Q: What chemical problem does this site pose for a binder?

A: The target, a Protein NO VEIN C-terminal domain-containing protein or one domain of it, presents a helix beside several strands. A binder must cover exposed nonpolar side chains while accommodating the charged groups around them. All structures and outcomes here are computed, and nothing has been measured.

Q: The target sequence is: MREGSNVSDHTRNAQAIAKAWRSAVHELDPDRYQIEPLVGPDLDQRLDILDTETHTAYEFKVSGKNATGEFYKDIVKVIVWNRRHKKSIVRLVFITEEEWGRKYLNAPMPREYVKYLETHGLDVLVEYVRHA

The starting 92-residue minibinder is: MKKSNKSVKIDLEFKTKLKDDKGELREVSVIIDRIKENGKVRYRLSVINEDGEIKEVEITDKERDAIYGLAFVPSAAELLSRYISRLLKRLQ

The two are predicted to dock like this:
């Protein structure tokens, strides 16, 4: 019997996991991992987590129904970040719930974006959180 | 005789690598048990090394959720190792 399998339950669980993840990462190394840094001082957009040593952005997204839109928005946030900062982000790890992420991000068009960005110096990975 | 109101279920089980006392990465088994006792839920993290030695620590809901977020994200494997090691230091 699947518990918490509806869209609302997946969203709540992923939000809790993302919040716990950010807190744990920051506690481990607060100088290396920046939490919710502004993309620009004049912009109302933030990354979730920036690893300043590997130049990697980690983004948790909980909205399964709009996973593709959130994916593209995070890509644009990273592109804008790279225009505003001296040190470029070279890797975006987009972390989402497995069921919704596989359904929406294995489509041809997201794959074409990943291929394009890779050839332009941004490695985009889609990785998954599981939950019981 | 009063019956027990305790149940234990495996909440999460996986393998990963942790640094041993010499700094070398060694495979371990990681188990999170969900323990329900008299209506209250708590979680226990167990780490079992290659020699069968077990280290256990009680963890919070937040710490359980952090492990879930790190356990299946390949790009976070180093973070997972460091986080689990930090939790185990509570025994020391």
């Amino acid at each position: 019997m699947r518990e918490g399998s509806n869209v609302s339950d997946h969203t709540r669980n992923a939000q809790a996991i993302a919040k716990a993840w950010r807190s744990a990462v920051h506690e481990l190394d607060p100088d290396r991992y920046q939490i919710e840094p502004l993309v620009g001082p004049d912009l109302d957009q933030r990354l979730d987590i920036l690893d300043t040593e590997t130049h990697t952005a980690y983004e948790f997204k909980v909205s399964g129904k709009n996973a593709t839109g959130e994916f593209y928005k995070d890509i644009v946030k990273v592109i804008v970040w790279n225009r505003r900062h001296k040190k470029s982000i070279v890797r975006l790890v987009f972390i989402t719930e497995e069921e919704w992420g596989r359904k929406y991000l294995n489509a041809p068009m997201p794959r074409e974006y990943v291929k394009y960005l890779e050839t332009h110096g941004l490695d985009v990975l889609v990785e998954y959180v599981r939950h019981a | 005789m009063k019956k027990s109101n305790k149940s234990v279920k495996i909440d999460l089980e996986f393998k990963t690598k942790l640094k041993d006392d010499k700094g070398e990465l060694r495979e371990v088994s990681v188990i999170i048990d969900r323990i329900k006792e008299n209506g209250k839920v708590r979680y226990r993290l167990s780490v079992i090394n290659e020699d069968g030695e077990i280290k256990e620590v009680e963890i919070t809901d937040k710490e359980r959720d952090a492990i879930y977020g790190l356990a299946f994200v390949p790009s976070a494997a180093e973070l997972l190792s460091r986080y689990i090691s930090r939790l185990l230091k509570r025994l020391q």

How do they meet?

A: Two binder helices and their connecting loop lie against the site. Each round mutates the parent, meaning the best binder so far, and is judged against it.

Q: Round 1 is p.Leu70Phe, in the first helix, where leucine rests on target Trp21. What happens?

A: Predicted affinity rises sharply, and this becomes the parent. Phe70 reaches target Ala24 and Val25 as well as Trp21, probably covering this nonpolar patch more fully. Binder Val73 also meets Trp21, though binder Gly69 loses its backbone hydrogen bond to it.

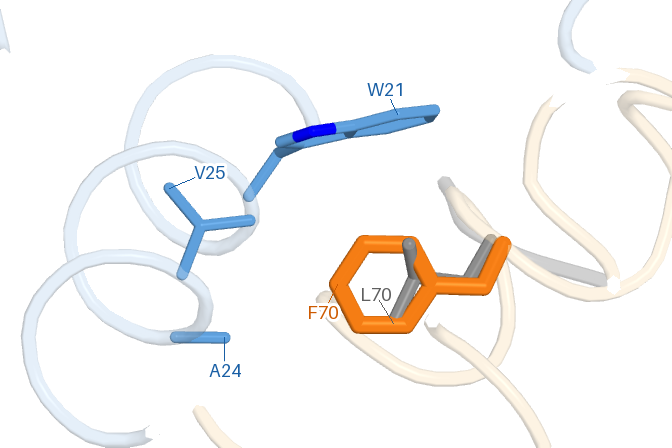
The p.Leu70Phe site with target Trp21, Ala24 and Val25; in close-ups, old side chains are gray, new ones orange and target residues blue. Dashes in these pictures mark polar contacts in a single prediction; the discussion ignores those that don't recur across predictions.

Q: Round 2 is p.Gly69Pro+p.Phe72Met+p.Val73Ala. Gly69 only grazes the target; in the loop, Phe72 contacts target Arg130, and Val73 target Trp21, Ile95 and Glu127.

A: The combination underperforms in silico and is dropped. Pro69 meets target Ile17, Trp21 and Phe60, and Met72 shifts to Val129, but Ala73 and binder Leu79 lose Trp21. Proline may strain the helix, though no mutation can be singled out.

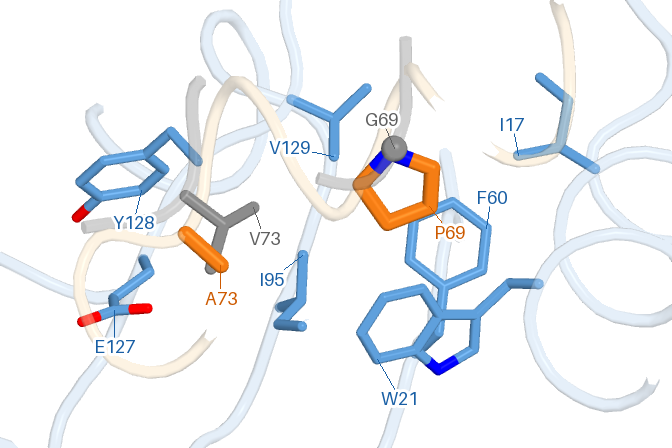
Mutations p.Gly69Pro+p.Val73Ala near target Ile17, Trp21, Phe60, Ile95 and Glu127.

Q: In round 3, p.Leu79Gly changes a second-helix residue lying against target Trp21, Val25 and Tyr33.

A: It is predicted to be harmful and is discarded. Glycine merely brushes target Leu28, likely leaving a cavity and a less stable helix.

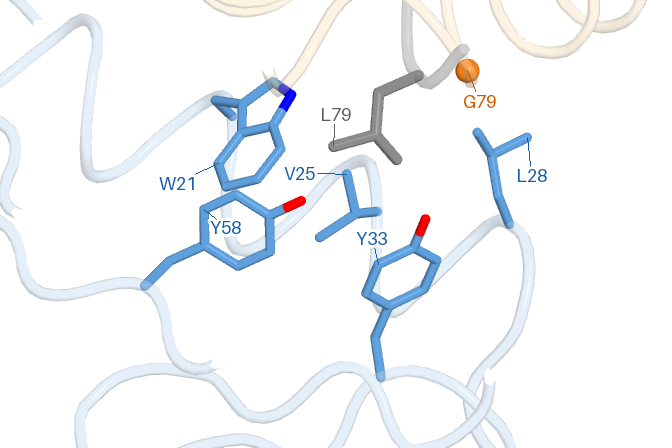
Mutation p.Leu79Gly with target Trp21, Val25, Leu28 and Tyr33.

Q: Round 4 is p.Lys62Glu+p.Phe70Met+p.Leu79Ile. Lys62, in the first helix, touches target Ala20, while Phe70 and Leu79 share target Trp21 and Val25.

A: This outperforms the parent in silico and replaces it. Glu62 keeps Ala20 and hydrogen-bonds to target Ser23, Met70 contacts only Trp21, and Ile79 lies against target Val25, Tyr33 and Tyr58. Binder Arg82 loses a salt bridge to target Asp29. The nonpolar side chains may fit together better, but the credit cannot be divided.

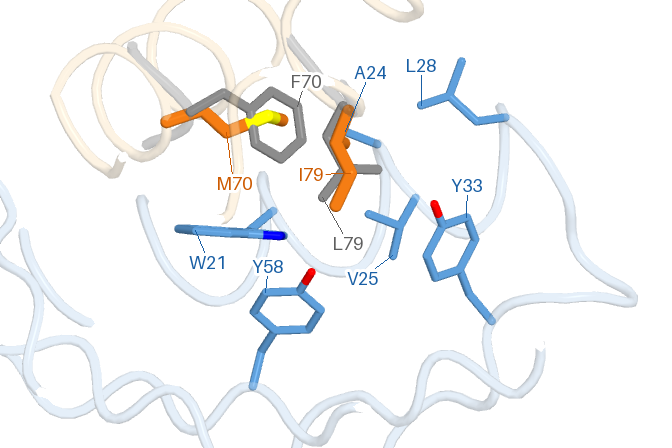
Mutations p.Phe70Met+p.Leu79Ile with target Trp21, Val25, Tyr33 and Tyr58.

Q: What about round 5, p.Lys36Glu, on a binder strand with no lasting target contact?

A: Predicted affinity holds steady, so the parent stays. Glutamate finds no partner either, presumably being too distant for the charge reversal to matter.

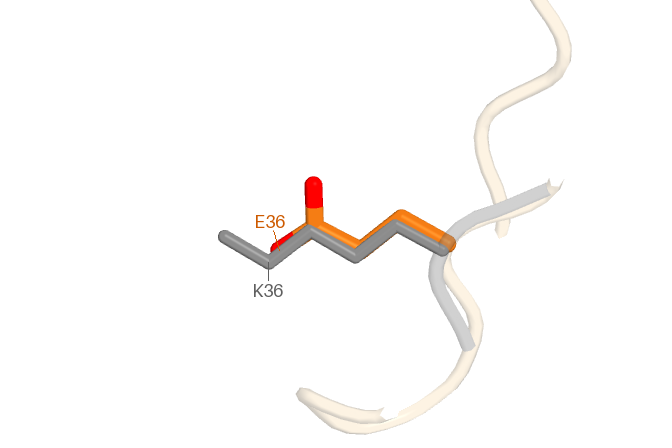
Mutation p.Lys36Glu, with no target residue near enough to draw.

Q: Round 6, p.Asp11Glu, alters a strand residue that skims target Ala132.

A: It is predicted to be harmless, but is not adopted. The charge and the faint contact both persist.

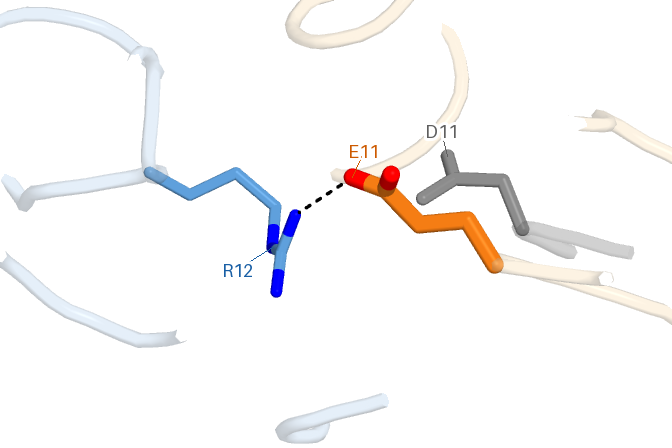
Mutation p.Asp11Glu near target Arg12.

Q: Round 7 is p.Arg82Tyr. This second-helix arginine leans on target Leu28 and hydrogen-bonds to Tyr33, close to the target's like-charged Arg32.

A: Predicted affinity falls steeply, and arginine stays. Tyrosine keeps Leu28 but lacks the hydrogen bond, and binder Val73 loses target Trp21. Arginine's flexible reach and polar tip seem to outweigh any repulsion.

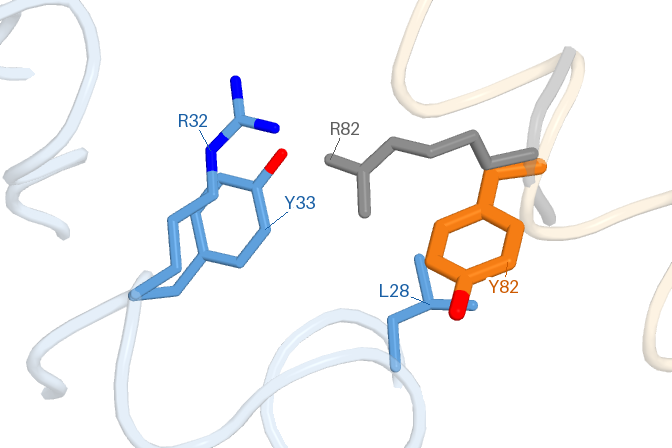
Mutation p.Arg82Tyr with target Leu28, Arg32 and Tyr33.

Q: Round 8 is p.Tyr68Phe, in the first helix. Tyrosine contacts target Ile17, Val129 and Ala132, hydrogen-bonding to the last one's backbone.

A: The mutant performs like the parent in silico and is set aside. Phenylalanine lies against target Ile17, Val129, Arg130 and His131 without that bond, suggesting the hydroxyl is dispensable.

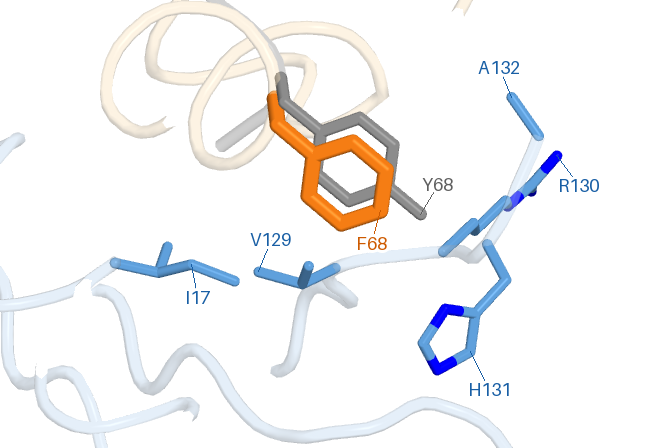
Mutation p.Tyr68Phe with target Ile17 and Val129 through Ala132.

Q: Round 9, p.Arg82Val, returns to the arginine beside target Leu28 and Tyr33.

A: It is predicted to be very harmful and is rejected. Valine keeps only Leu28, and binder Ile79 loses target Tyr58. As with tyrosine, nonpolar contact alone appears insufficient.

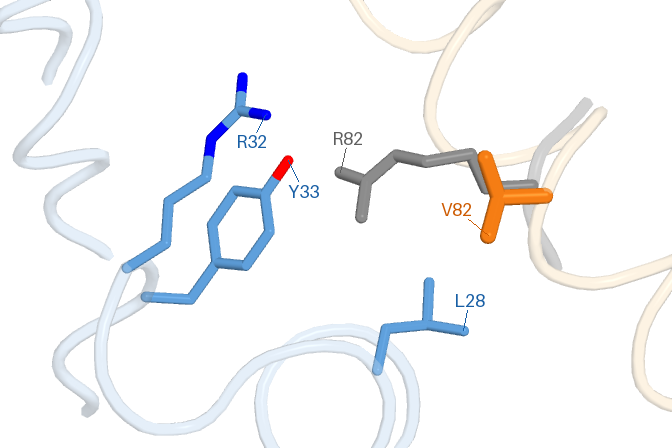
Mutation p.Arg82Val with target Leu28, Arg32 and Tyr33.

Q: In round 10, p.Phe72Tyr changes the loop ring resting on target Arg130.

A: Predicted affinity barely moves, and the parent stands. Tyrosine makes the same contact, its hydroxyl apparently adding little.

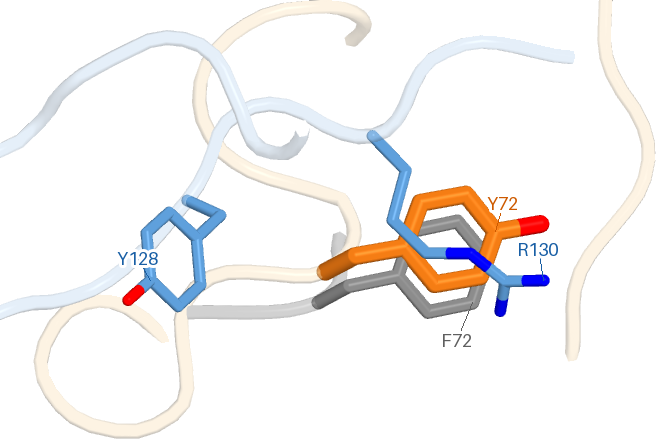
Mutation p.Phe72Tyr with target Tyr128 and Arg130.

Q: Round 11 is p.Ala76Glu, where the second helix meets target Trp21.

A: It underperforms heavily in silico and is dropped. Glutamate hydrogen-bonds to target Tyr58 and forms a salt bridge with Arg91, but approaches the target's negative Asp51. Binder Ser75 also loses its hydrogen bonds to target Glu127 and its contact with Val93. Fitting a large charged group here probably costs more than the new bonds repay.

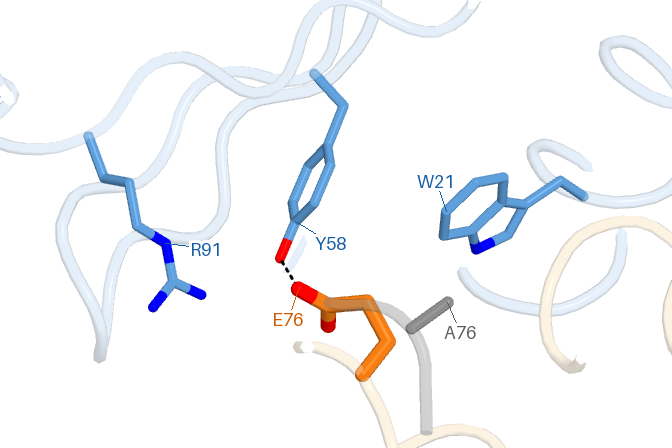
Mutation p.Ala76Glu with target Trp21, Tyr58 and Arg91.

Q: Round 12 is p.Ala66Ile, at a first-helix alanine facing target Ala20.

A: Predicted affinity falls a long way, so alanine remains. Isoleucine adds target Ala24, but binder Glu62 loses Ala20 and binder Arg82 its bond to target Tyr33. The bulk may wedge the helices apart.

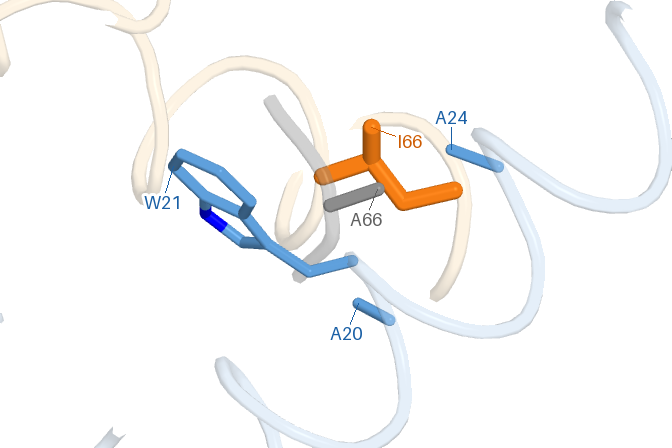
Mutation p.Ala66Ile with target Ala20, Trp21 and Ala24.

Q: Round 13 combines p.Asp65Glu+p.Tyr68Phe+p.Phe72Tyr. Asp65, in the first helix, skims target Ala16, Ile17 and Ala20; the two rings cover target Ile17, Val129, Arg130 and Ala132.

A: The set is predicted to be harmless, without displacing the parent. Glu65 stays marginal, Tyr72 keeps Arg130, and Phe68 only brushes Val129, hinting that its packing matters little.

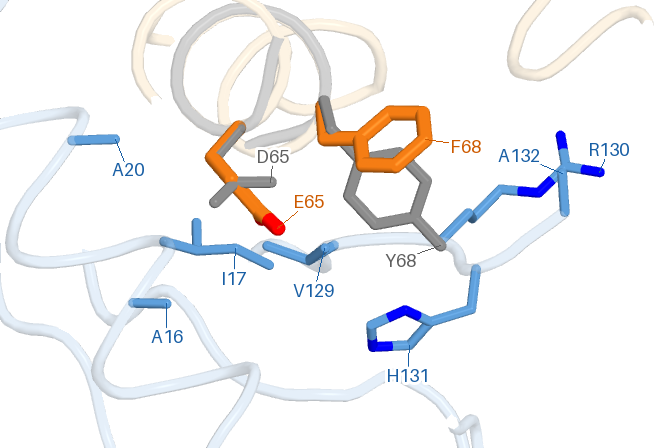
Mutations p.Asp65Glu+p.Tyr68Phe with target Ala16, Ile17, Ala20 and Val129.

Q: Round 14 is p.Asp11Trp+p.Asp65Thr+p.Ala66Glu. Both aspartates have only faint contacts, and Ala66 sits on target Ala20.

A: This underperforms badly in silico and is discarded. Trp11 finds no stable contact, Thr65 meets Ala20, and Glu66 spans target Ala20 and Ala24. Binder Glu62 again loses Ala20, consistent with crowding at position 66, though that mutation is not isolated.

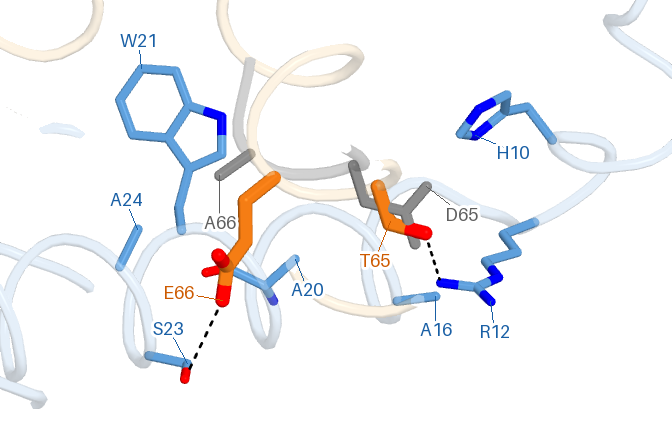
Mutations p.Asp65Thr+p.Ala66Glu with target Ala16, Ala20, Trp21 and Ala24.

Q: Round 15 is p.Phe72Glu+p.Ser75Arg+p.Arg82Gln. Ser75, early in the second helix, touches target Val93 and hydrogen-bonds to Glu127 through both side chain and backbone. Phe72 contacts target Arg130, and Arg82 target Leu28 and Tyr33.

A: Predicted affinity falls, and the parent is kept. Glu72 and Arg75 form salt bridges with target Arg130 and Asp123 respectively, but Arg75 nears the target's positive Arg91. The bonds to Glu127 and Tyr33 disappear, so changes at either 75 or 82 could be responsible.

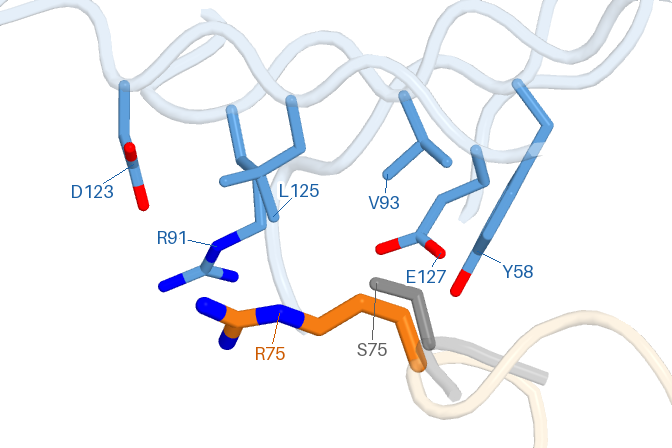
Mutation p.Ser75Arg with target Arg91, Val93, Asp123, Leu125 and Glu127.

Q: Round 16, p.Phe72Ser, replaces the ring on target Arg130.

A: Predicted affinity is essentially unchanged, and the mutation is not kept. Serine touches target Val129 instead, so the ring seems optional. Binder Glu62 and Arg82 lose their bonds to target Ser23 and Tyr33, which suggests that the Tyr33 bond alone does not explain arginine's value.

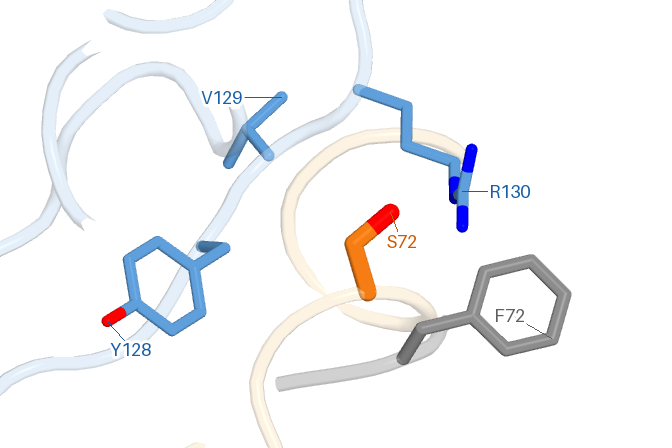
Mutation p.Phe72Ser with target Tyr128, Val129 and Arg130.

Q: And round 17, p.Tyr68Glu, at the ring spanning target Ile17, Val129 and Ala132?

A: It matches the parent in silico, so tyrosine stays. Glutamate retains only Ile17, and this edge is probably open enough to water to accept a charge.

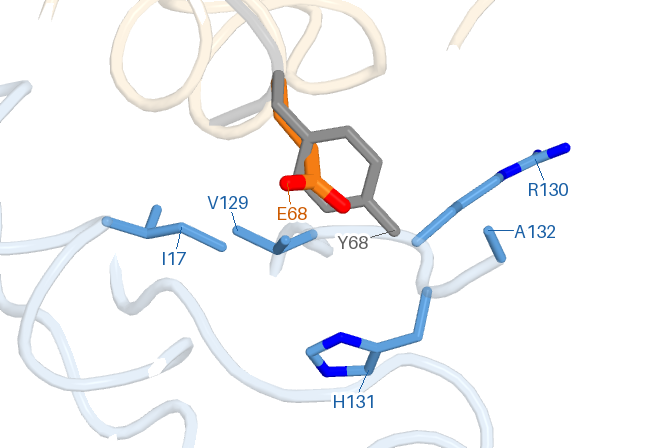
Mutation p.Tyr68Glu with target Ile17 and Val129 through Ala132.

Q: Round 18 is p.Asp65Glu alone, at the aspartate grazing target Ala16, Ile17 and Ala20.

A: It is predicted to be harmful and is left out. Glutamate settles against Ile17. The contacts do not explain the decline, especially as this mutation is tolerated in round 13's combination.

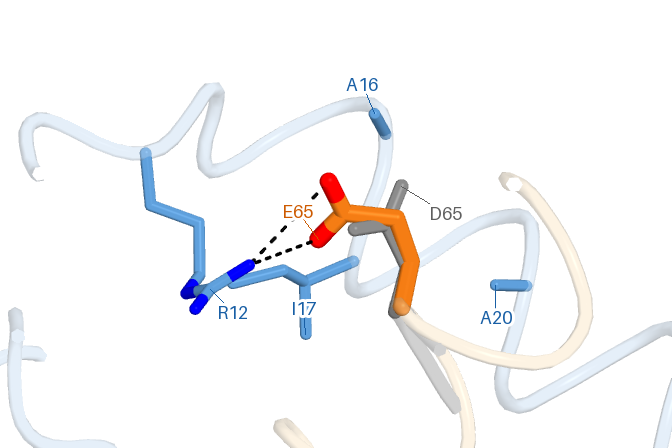
Mutation p.Asp65Glu with target Arg12, Ala16, Ile17 and Ala20.

Q: Round 19 is p.Asp11Glu+p.Asp65Ser+p.Arg86Leu. The aspartates hardly reach the target, while Arg86, in the second helix, rests on target Glu27 and Leu28.

A: Predicted affinity stays level, and the parent remains. Glu11 and Ser65 are still peripheral, and Leu86 keeps both contacts, so packing may matter more than charge there.

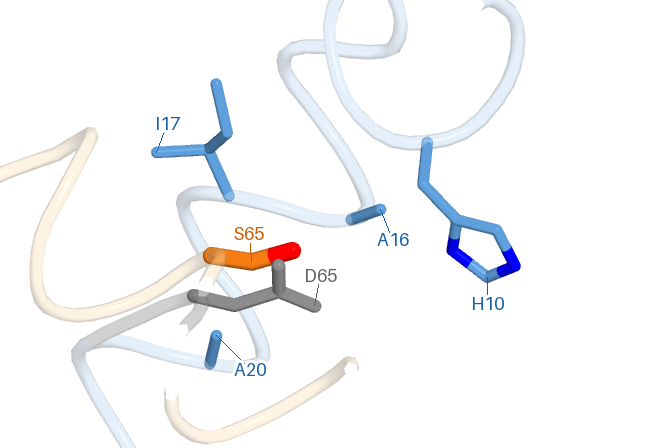
Mutation p.Asp65Ser with target His10, Ala16, Ile17 and Ala20.

Q: Which design comes out best?

A: The round 4 design, carrying p.Lys62Glu+p.Leu70Met+p.Leu79Ile relative to the start. It far outperforms the starting binder in silico, and its interface is predicted with confidence.

Its sequence is: MKKSNKSVKIDLEFKTKLKDDKGELREVSVIIDRIKENGKVRYRLSVINEDGEIKEVEITDEERDAIYGMAFVPSAAEILSRYISRLLKRLQ

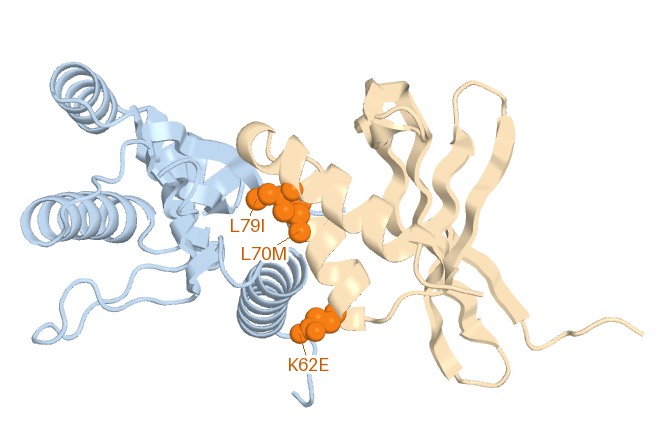
The final complex, with the target pale blue, the binder pale orange and side chains differing from the start as orange spheres.

Q: What does this target want from a binder?

A: The predictions favor substantial nonpolar side chains at binder positions 70 and 79, covering target Trp21, Val25 and Tyr33. Methionine and isoleucine do best, alongside Glu62, though only tested together. They favor alanine at 66 and 76, close against target Ala20 and Trp21, and arginine at 82 beside target Leu28 and Tyr33. Binder Val73 and Ser75 look worth keeping for their contacts with target Glu127, although neither is changed alone.

Binder positions 68 and 72 tolerate both aromatic and polar residues, and 11 and 36 are indifferent to the single swaps tried. The predictions argue against bulk at 66, glutamate at 76 or on its own at 65, glycine at 79, and tyrosine or valine at 82. They also give little reason to trade a close existing fit for a new salt bridge.